The target was the cold shock-like protein CspD from Gammaproteobacteria.

Target sequence: MATGTVKWFNNAKGYGFILPDEGIDDLFAHYSTISMDGYKTLKAGQPVSFEVEPGDKGLHAVNITVTEEAMA

Starting antibody Fv, numbered sequentially along each chain: VH: EVQLVESGGGLVQPGGSLRLSCAASGFTSGFASIHWVRQAPGKGLEWLGEIQTDFGDTDYADSVKGRFTISADTSKNTAYLQMNSLRAEDTAVYYCARAIISSSLKLEVYWGQGTLVTVSS VL: DIQMTQSPSSLSASVGDRVTITCRASQDVSDWLAWYQQKPGKAPKLLIYSASSLESGVPSRFSGSGSGTDFTLTISSLQPEDFATYYCQQYLGTADTFGQGTKVEIK

Modelled complex:
Amino acid sequence: MATGTVKWFNNAKGYGFILPDEGIDDLFAHYSTISMDGYKTLKAGQPVSFEVEPGDKGLHAVNITVTEEAMA
Amino acid sequence: EVQLVESGGGLVQPGGSLRLSCAASGFTSGFASIHWVRQAPGKGLEWLGEIQTDFGDTDYADSVKGRFTISADTSKNTAYLQMNSLRAEDTAVYYCARAIISSSLKLEVYWGQGTLVTVSS
Amino acid sequence: DIQMTQSPSSLSASVGDRVTITCRASQDVSDWLAWYQQKPGKAPKLLIYSASSLESGVPSRFSGSGSGTDFTLTISSLQPEDFATYYCQQYLGTADTFGQGTKVEIK
């Protein structure tokens, strides 16, 4: 289980990227891998937890859950 | 099999309005965006905007913001393009397209056959 | 919106020729670029996605390359059915803008 912050997510397109707290590469995030509980979109700056999987064009975030938002 | 059919094109006067429909059939569940793209006679393709059919989120090209509105009725598997304040330069064949980007980054795109809109006095 | 500029606007070629079409983005679009083929009176057809990935059913004579701002579509040996207009499209930005097109004609 890894953590990070949503870099951006385009709701019309259904995908975006996550900046992981550890590591150097952005992770691809697809709407289908967001937890089915509650709202299924992400917003820039949201803290999230996820699992990392290798994909064809880099690392993907899966089982994405929005964590409790905290002020910086 | 996914099929897209545009309808609602025709002749309209400058300043007028027209609503185009894009009826989709033959698809199963899953995320998809419906895009509107136009092509003026003898000219290239111009992306106009998109809608995510499950949630209703939209994006628009700068050239049509404020004049065009995209909506969808998921119960009818239909997306709409409402065009207001039409101008002669809006004369074009209007296509809808269904784009799917999978979690593995594969892109699939399905196109309709287009509907002609003519804006003329 | 991100601008896409194709070069050349048109070209004449013979069957068997190698054809190269370029596309330049006004901003870095990484590899989020598609190539389409369009024949007169028809809707566009997807050839290449993710800059270099070949769509299922597209002949292997088509290839794409590039990343960032400069992209190339190559047809290694032009066939009679390849005379068409080709478009690039970026899909990283909010607006999924097209290039102006490149018409490939019979010499």

The structures and effects described here were computed with a structural model and remain unverified by experiment.

The first design made the edits heavy S33→T/F55→Y, and the predicted effect was positive. In CDR-H1, threonine kept serine's hydrogen bond to the backbone of target A12 while adding a methyl group. In CDR-H2, phenylalanine had rested against target K40, but tyrosine found no consistent partner. The contacts did not explain the gain or assign it to either edit. This became the current lead.

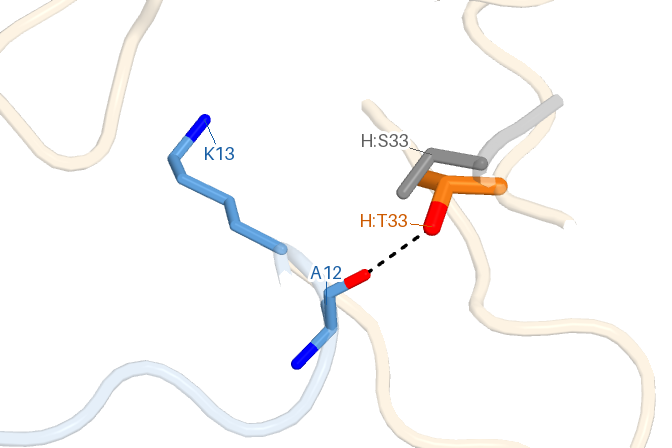
Heavy S33→T beside target A12 and K13, with the old side chain gray, the new one orange and target residues blue. These views use one predicted model apiece and draw its polar contacts as dashes; the description keeps to bonds found in a majority of the models.

Heavy D59→E/light D31→S was expected to hurt. Heavy D59 had hydrogen-bonded to target N10, and light D31 had formed a salt bridge with target K57. The longer glutamate only grazed N10 and A12, and the uncharged serine scarcely reached K57. Either loss could have mattered.

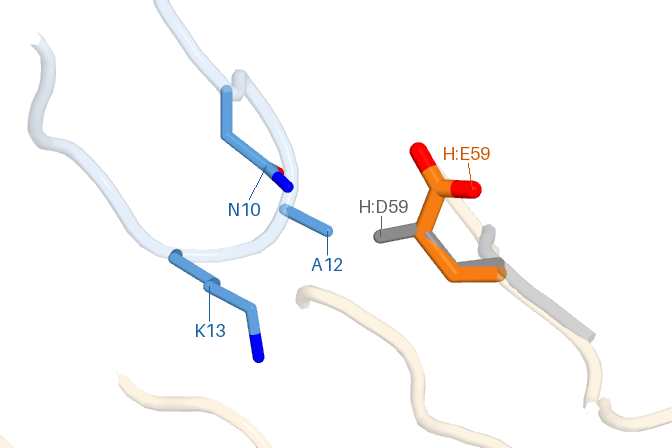
Heavy D59→E with target N10, A12 and K13.

For light T94→S, in CDR-L3, the predicted effect was negative. The backbone hydrogen bond from this position to target K13 disappeared, as did the bond between heavy D59 and target N10, which serine itself only brushed. Threonine's branched side chain may have helped hold the loop in shape.

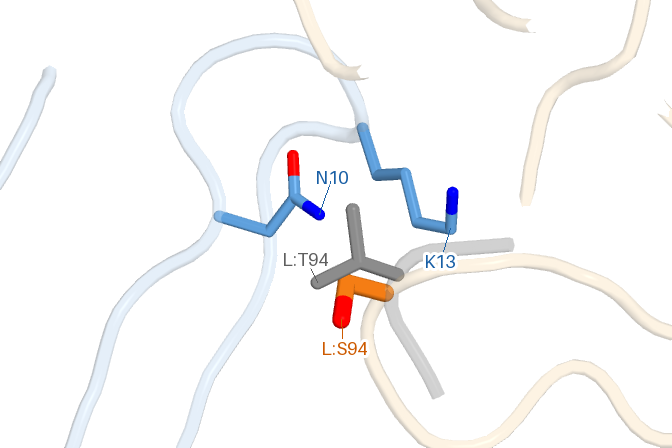
Light T94→S with target N10 and K13.

Heavy L105→G/light A95→V was expected to help. The CDR-H3 leucine had lain against target F28 and H60, and glycine gave up most of that contact. Light position 95 had no steady partner before or after. However, light W32 now met target K57, and light S50 exchanged a backbone hydrogen bond to K57 for one through its side chain. Removing the leucine perhaps let that lysine settle against the light chain, though valine may also have contributed. Both edits entered the current lead.

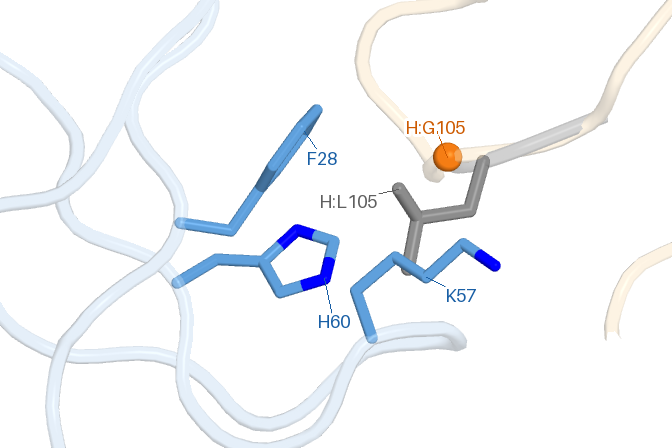
Heavy L105→G with target F28, K57 and H60.

Light D31→E had a negative predicted effect. The charge was unchanged, yet the salt bridge to target K57 faded to marginal contact. Light W32 also lost K57, and light T94 lost its bond to target K13. One extra methylene apparently put the carboxylate in the wrong place.

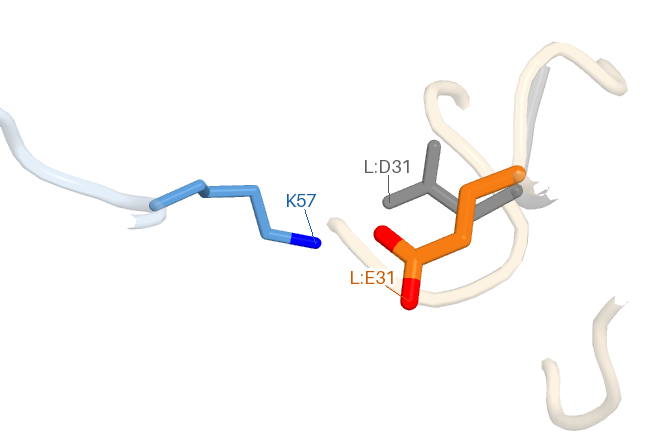
Light D31→E near target K57, with the old binder superimposed on the new pose.

With light Y91→N/L92→H, the predicted effect was strongly negative. Y91 had made a backbone hydrogen bond to target Y15, and L92 had leaned on target F17. Both replacements left these aromatics and lay loosely near target N10, and the light T94 bond to target K13 went too. Polar residues here probably suited the aromatic surface poorly.

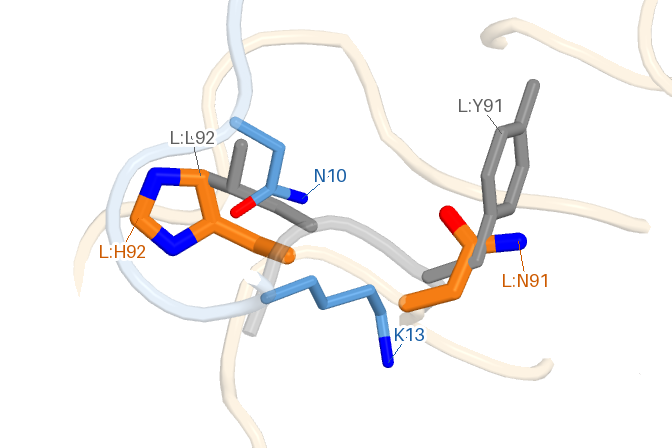
Light Y91→N/L92→H near target N10 and K13, with the old binder overlaid on the new pose.

Heavy D59→S was expected to hurt. Aspartate had hydrogen-bonded to target N10, whereas the shorter serine made no lasting contact. Light G93 gained backbone bonds to target N10 and K13 as light T94 lost its own to K13, but this evidently did not compensate. Together with the earlier glutamate, the result suggested that aspartate had the right reach.

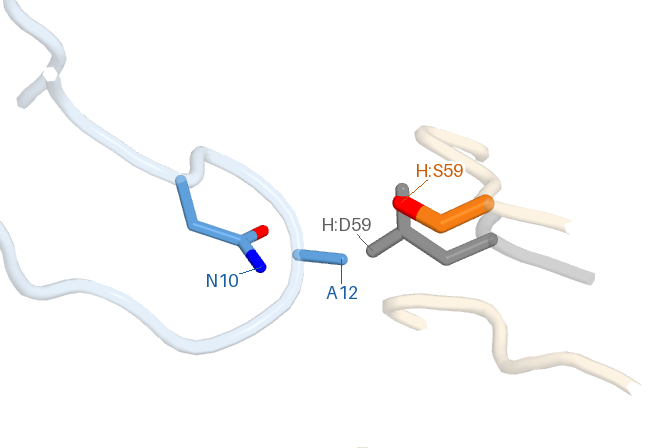
Heavy D59→S with target N10 and A12.

The design with heavy G105→D/light Y91→F was expected to hurt badly. Aspartate filled the space beside target F28 and K57, while phenylalanine preserved the backbone bond to target Y15. Around K57, light W32 lost its contact and light S50 its hydrogen bond, although light S52 gained one. A carboxylate against the F28 ring may have been costly, but so may the loss of the tyrosine hydroxyl.

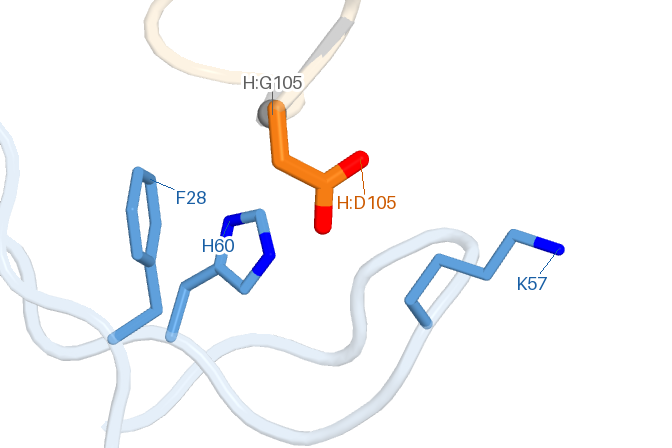
Heavy G105→D with target F28, K57 and H60.

Heavy T33→D/light D31→E had a strongly negative predicted effect. The model could no longer place the antibody reliably, so the new contacts could not be read. The glutamate had already been unfavorable alone. Aspartate may have added to the damage because, unlike serine or threonine, it could not donate a hydrogen bond to the backbone of target A12.

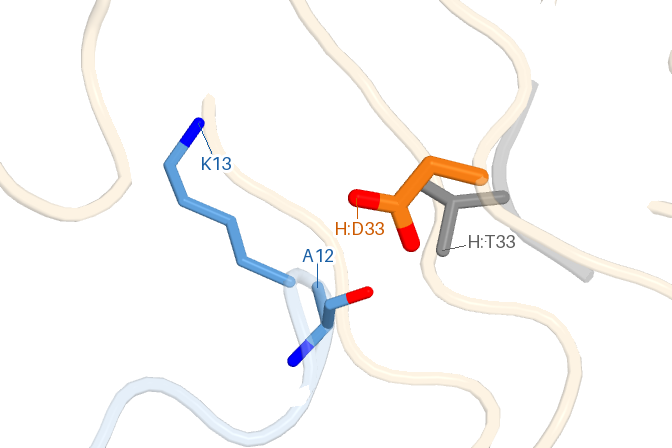
Heavy T33→D near target A12 and K13, with the variant laid onto the earlier design's pose.

For heavy E50→F/Y55→L, the predicted effect was also strongly negative. Phenylalanine still touched target A12 but could not replace the glutamate's salt bridge to target K13. Heavy T33 and D57 lost their hold on A12 as well. Y55 had by now settled against target Y39, and leucine kept that contact. The lost charge pair was a plausible cause, though the edits were not separated.

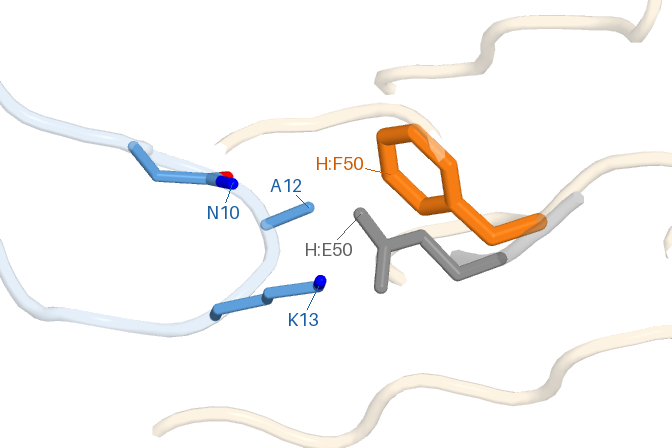
Heavy E50→F with target N10, A12 and K13.

Light W32→F, in CDR-L1, was predicted to make little difference, and the current lead was kept. Phenylalanine covered the same target residues as tryptophan: Y15, F17, F28 and K57. A single aromatic ring seemed sufficient for this patch. The light T94 bond to target K13 vanished here too, so its loss alone probably did not explain the earlier setbacks.

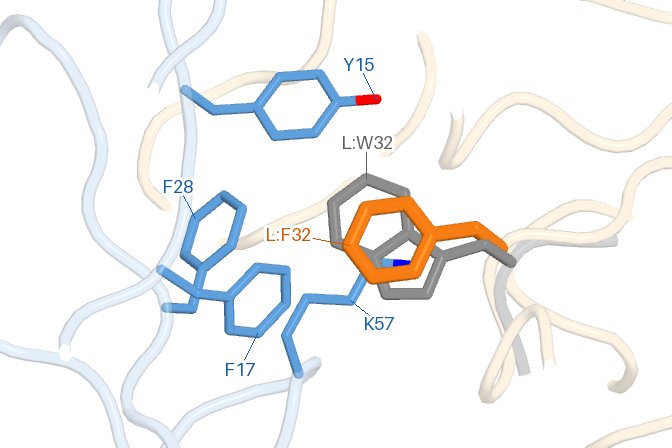
Light W32→F with target Y15, F17, F28 and K57.

Heavy Y55→T/light Y91→R was expected to hurt severely. The two tyrosines had engaged target Y39 and Y15, respectively, and without them no dependable binding pose emerged. Threonine offered less surface, and arginine brought a positive charge toward a site containing target K13 and K57. Either could have been responsible.

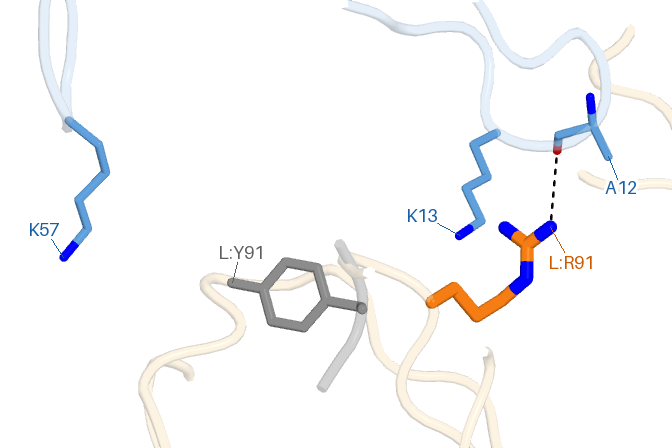
Light Y91→R with target A12, K13 and K57.

The predicted effect of light L92→K/T94→L was strongly negative, and the pose was again too uncertain to interpret. L92 had contacted target F17, and T94 had bonded through its backbone to target K13. Lysine probably made a poor partner for an aromatic patch flanked by lysines, while leucine removed threonine's hydroxyl and its branching next to the backbone.

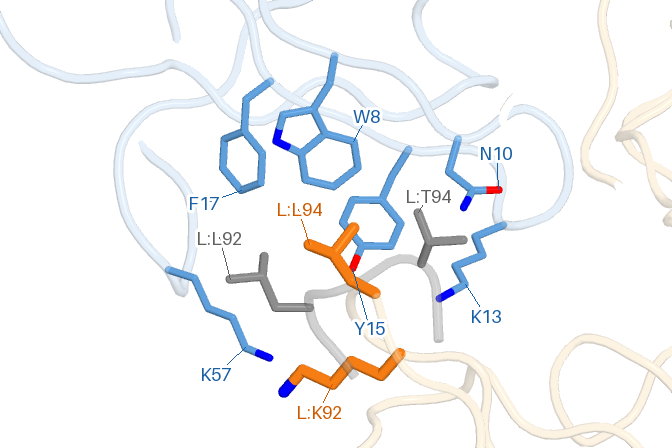
Light L92→K/T94→L with target W8, N10, K13, Y15, F17 and K57.

Heavy F31→S/light T94→Q was expected to hurt. The CDR-H1 phenylalanine had spread across target A12, K13, G14 and Y31, whereas serine kept only a glancing contact with Y31. Glutamine rested against target N10 but lacked the backbone bond to K13. Losing the ring's broad coverage likely mattered, although its share was unclear.

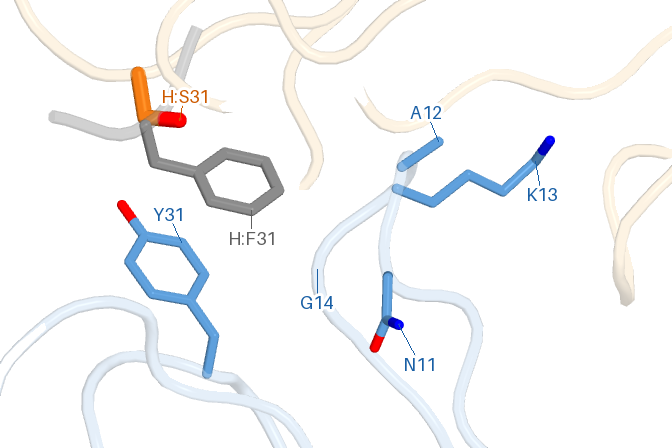
Heavy F31→S with target N11, A12, K13, G14 and Y31.

Heavy Y55→M had a large negative predicted effect. Methionine did not maintain tyrosine's contact with target Y39, and nearby heavy D57 lost Y39 as well. A rigid aromatic ring appeared to support this edge of the interface better than a flexible chain.

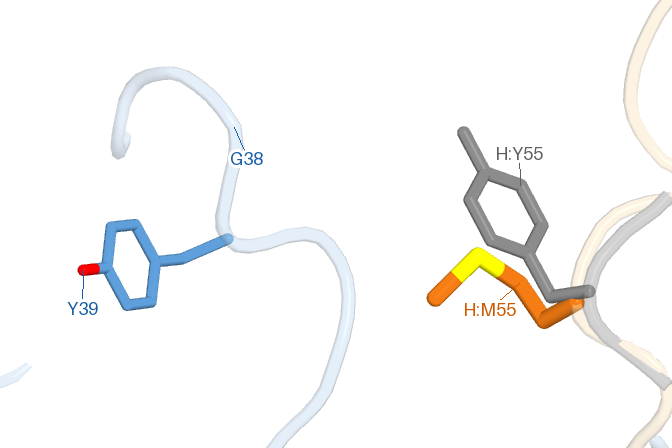
Heavy Y55→M with target G38 and Y39.

Heavy S102→E, in CDR-H3, was expected to help, and it joined the current lead. Like serine, glutamate only skimmed target F28 and H30. The one new contact lay elsewhere, a backbone hydrogen bond between light G93 and target Y15. A small shift in pose or longer-range electrostatics might have contributed, but the local contacts gave no explanation.

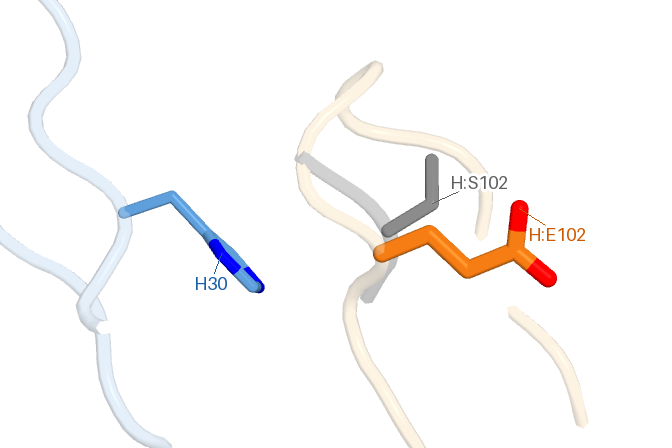
Heavy S102→E with target H30.

That design was the best overall, carrying heavy S33→T/F55→Y/S102→E/L105→G and light A95→V. Its predicted advantage over the start was large, although the modelled interface was only moderately certain.

Final sequence: VH: EVQLVESGGGLVQPGGSLRLSCAASGFTSGFATIHWVRQAPGKGLEWLGEIQTDYGDTDYADSVKGRFTISADTSKNTAYLQMNSLRAEDTAVYYCARAIIESSGKLEVYWGQGTLVTVSS VL: DIQMTQSPSSLSASVGDRVTITCRASQDVSDWLAWYQQKPGKAPKLLIYSASSLESGVPSRFSGSGSGTDFTLTISSLQPEDFATYYCQQYLGTVDTFGQGTKVEIK

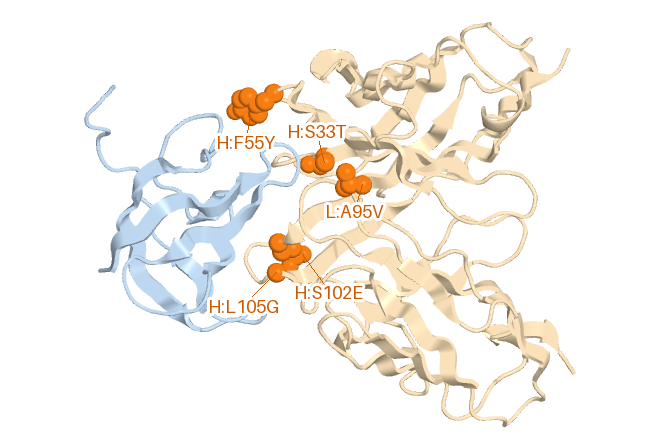
The final complex, with the target pale blue, the binder pale orange and side chains that differ from the start shown as orange spheres.

Taken together, the predictions favored aromatic and aliphatic cover for CspD's exposed rings. Light position 32 took either tryptophan or phenylalanine against target Y15, F17 and F28, supported by heavy I101. Light L92 lay against target W8 in the final model, and light Y91 bonded through its backbone to target Y15. Heavy F31 covered target A12 to G14 and Y31, while heavy Y55 met target Y39.

Around these contacts, the predictions favored well-placed acids and hydrogen-bonding groups: heavy E50 and light D96 for target K13, light D31 for target K57, heavy D59 and light T94 for target N10, and heavy T33 for the target A12 backbone. The backbones of heavy I101 and S103 held target H30. Glutamate was preferred to serine at heavy 102, and glycine at heavy 105 did well alongside light V95.

The clearest things to avoid, each tested alone, were lengthening light D31, trimming heavy D59 or light T94 to serine, and replacing heavy Y55 with methionine. Paired edits also argued, less directly, against polar or basic residues at light 91 and 92, aspartate at heavy 33 or 105, and removing the charge of heavy E50.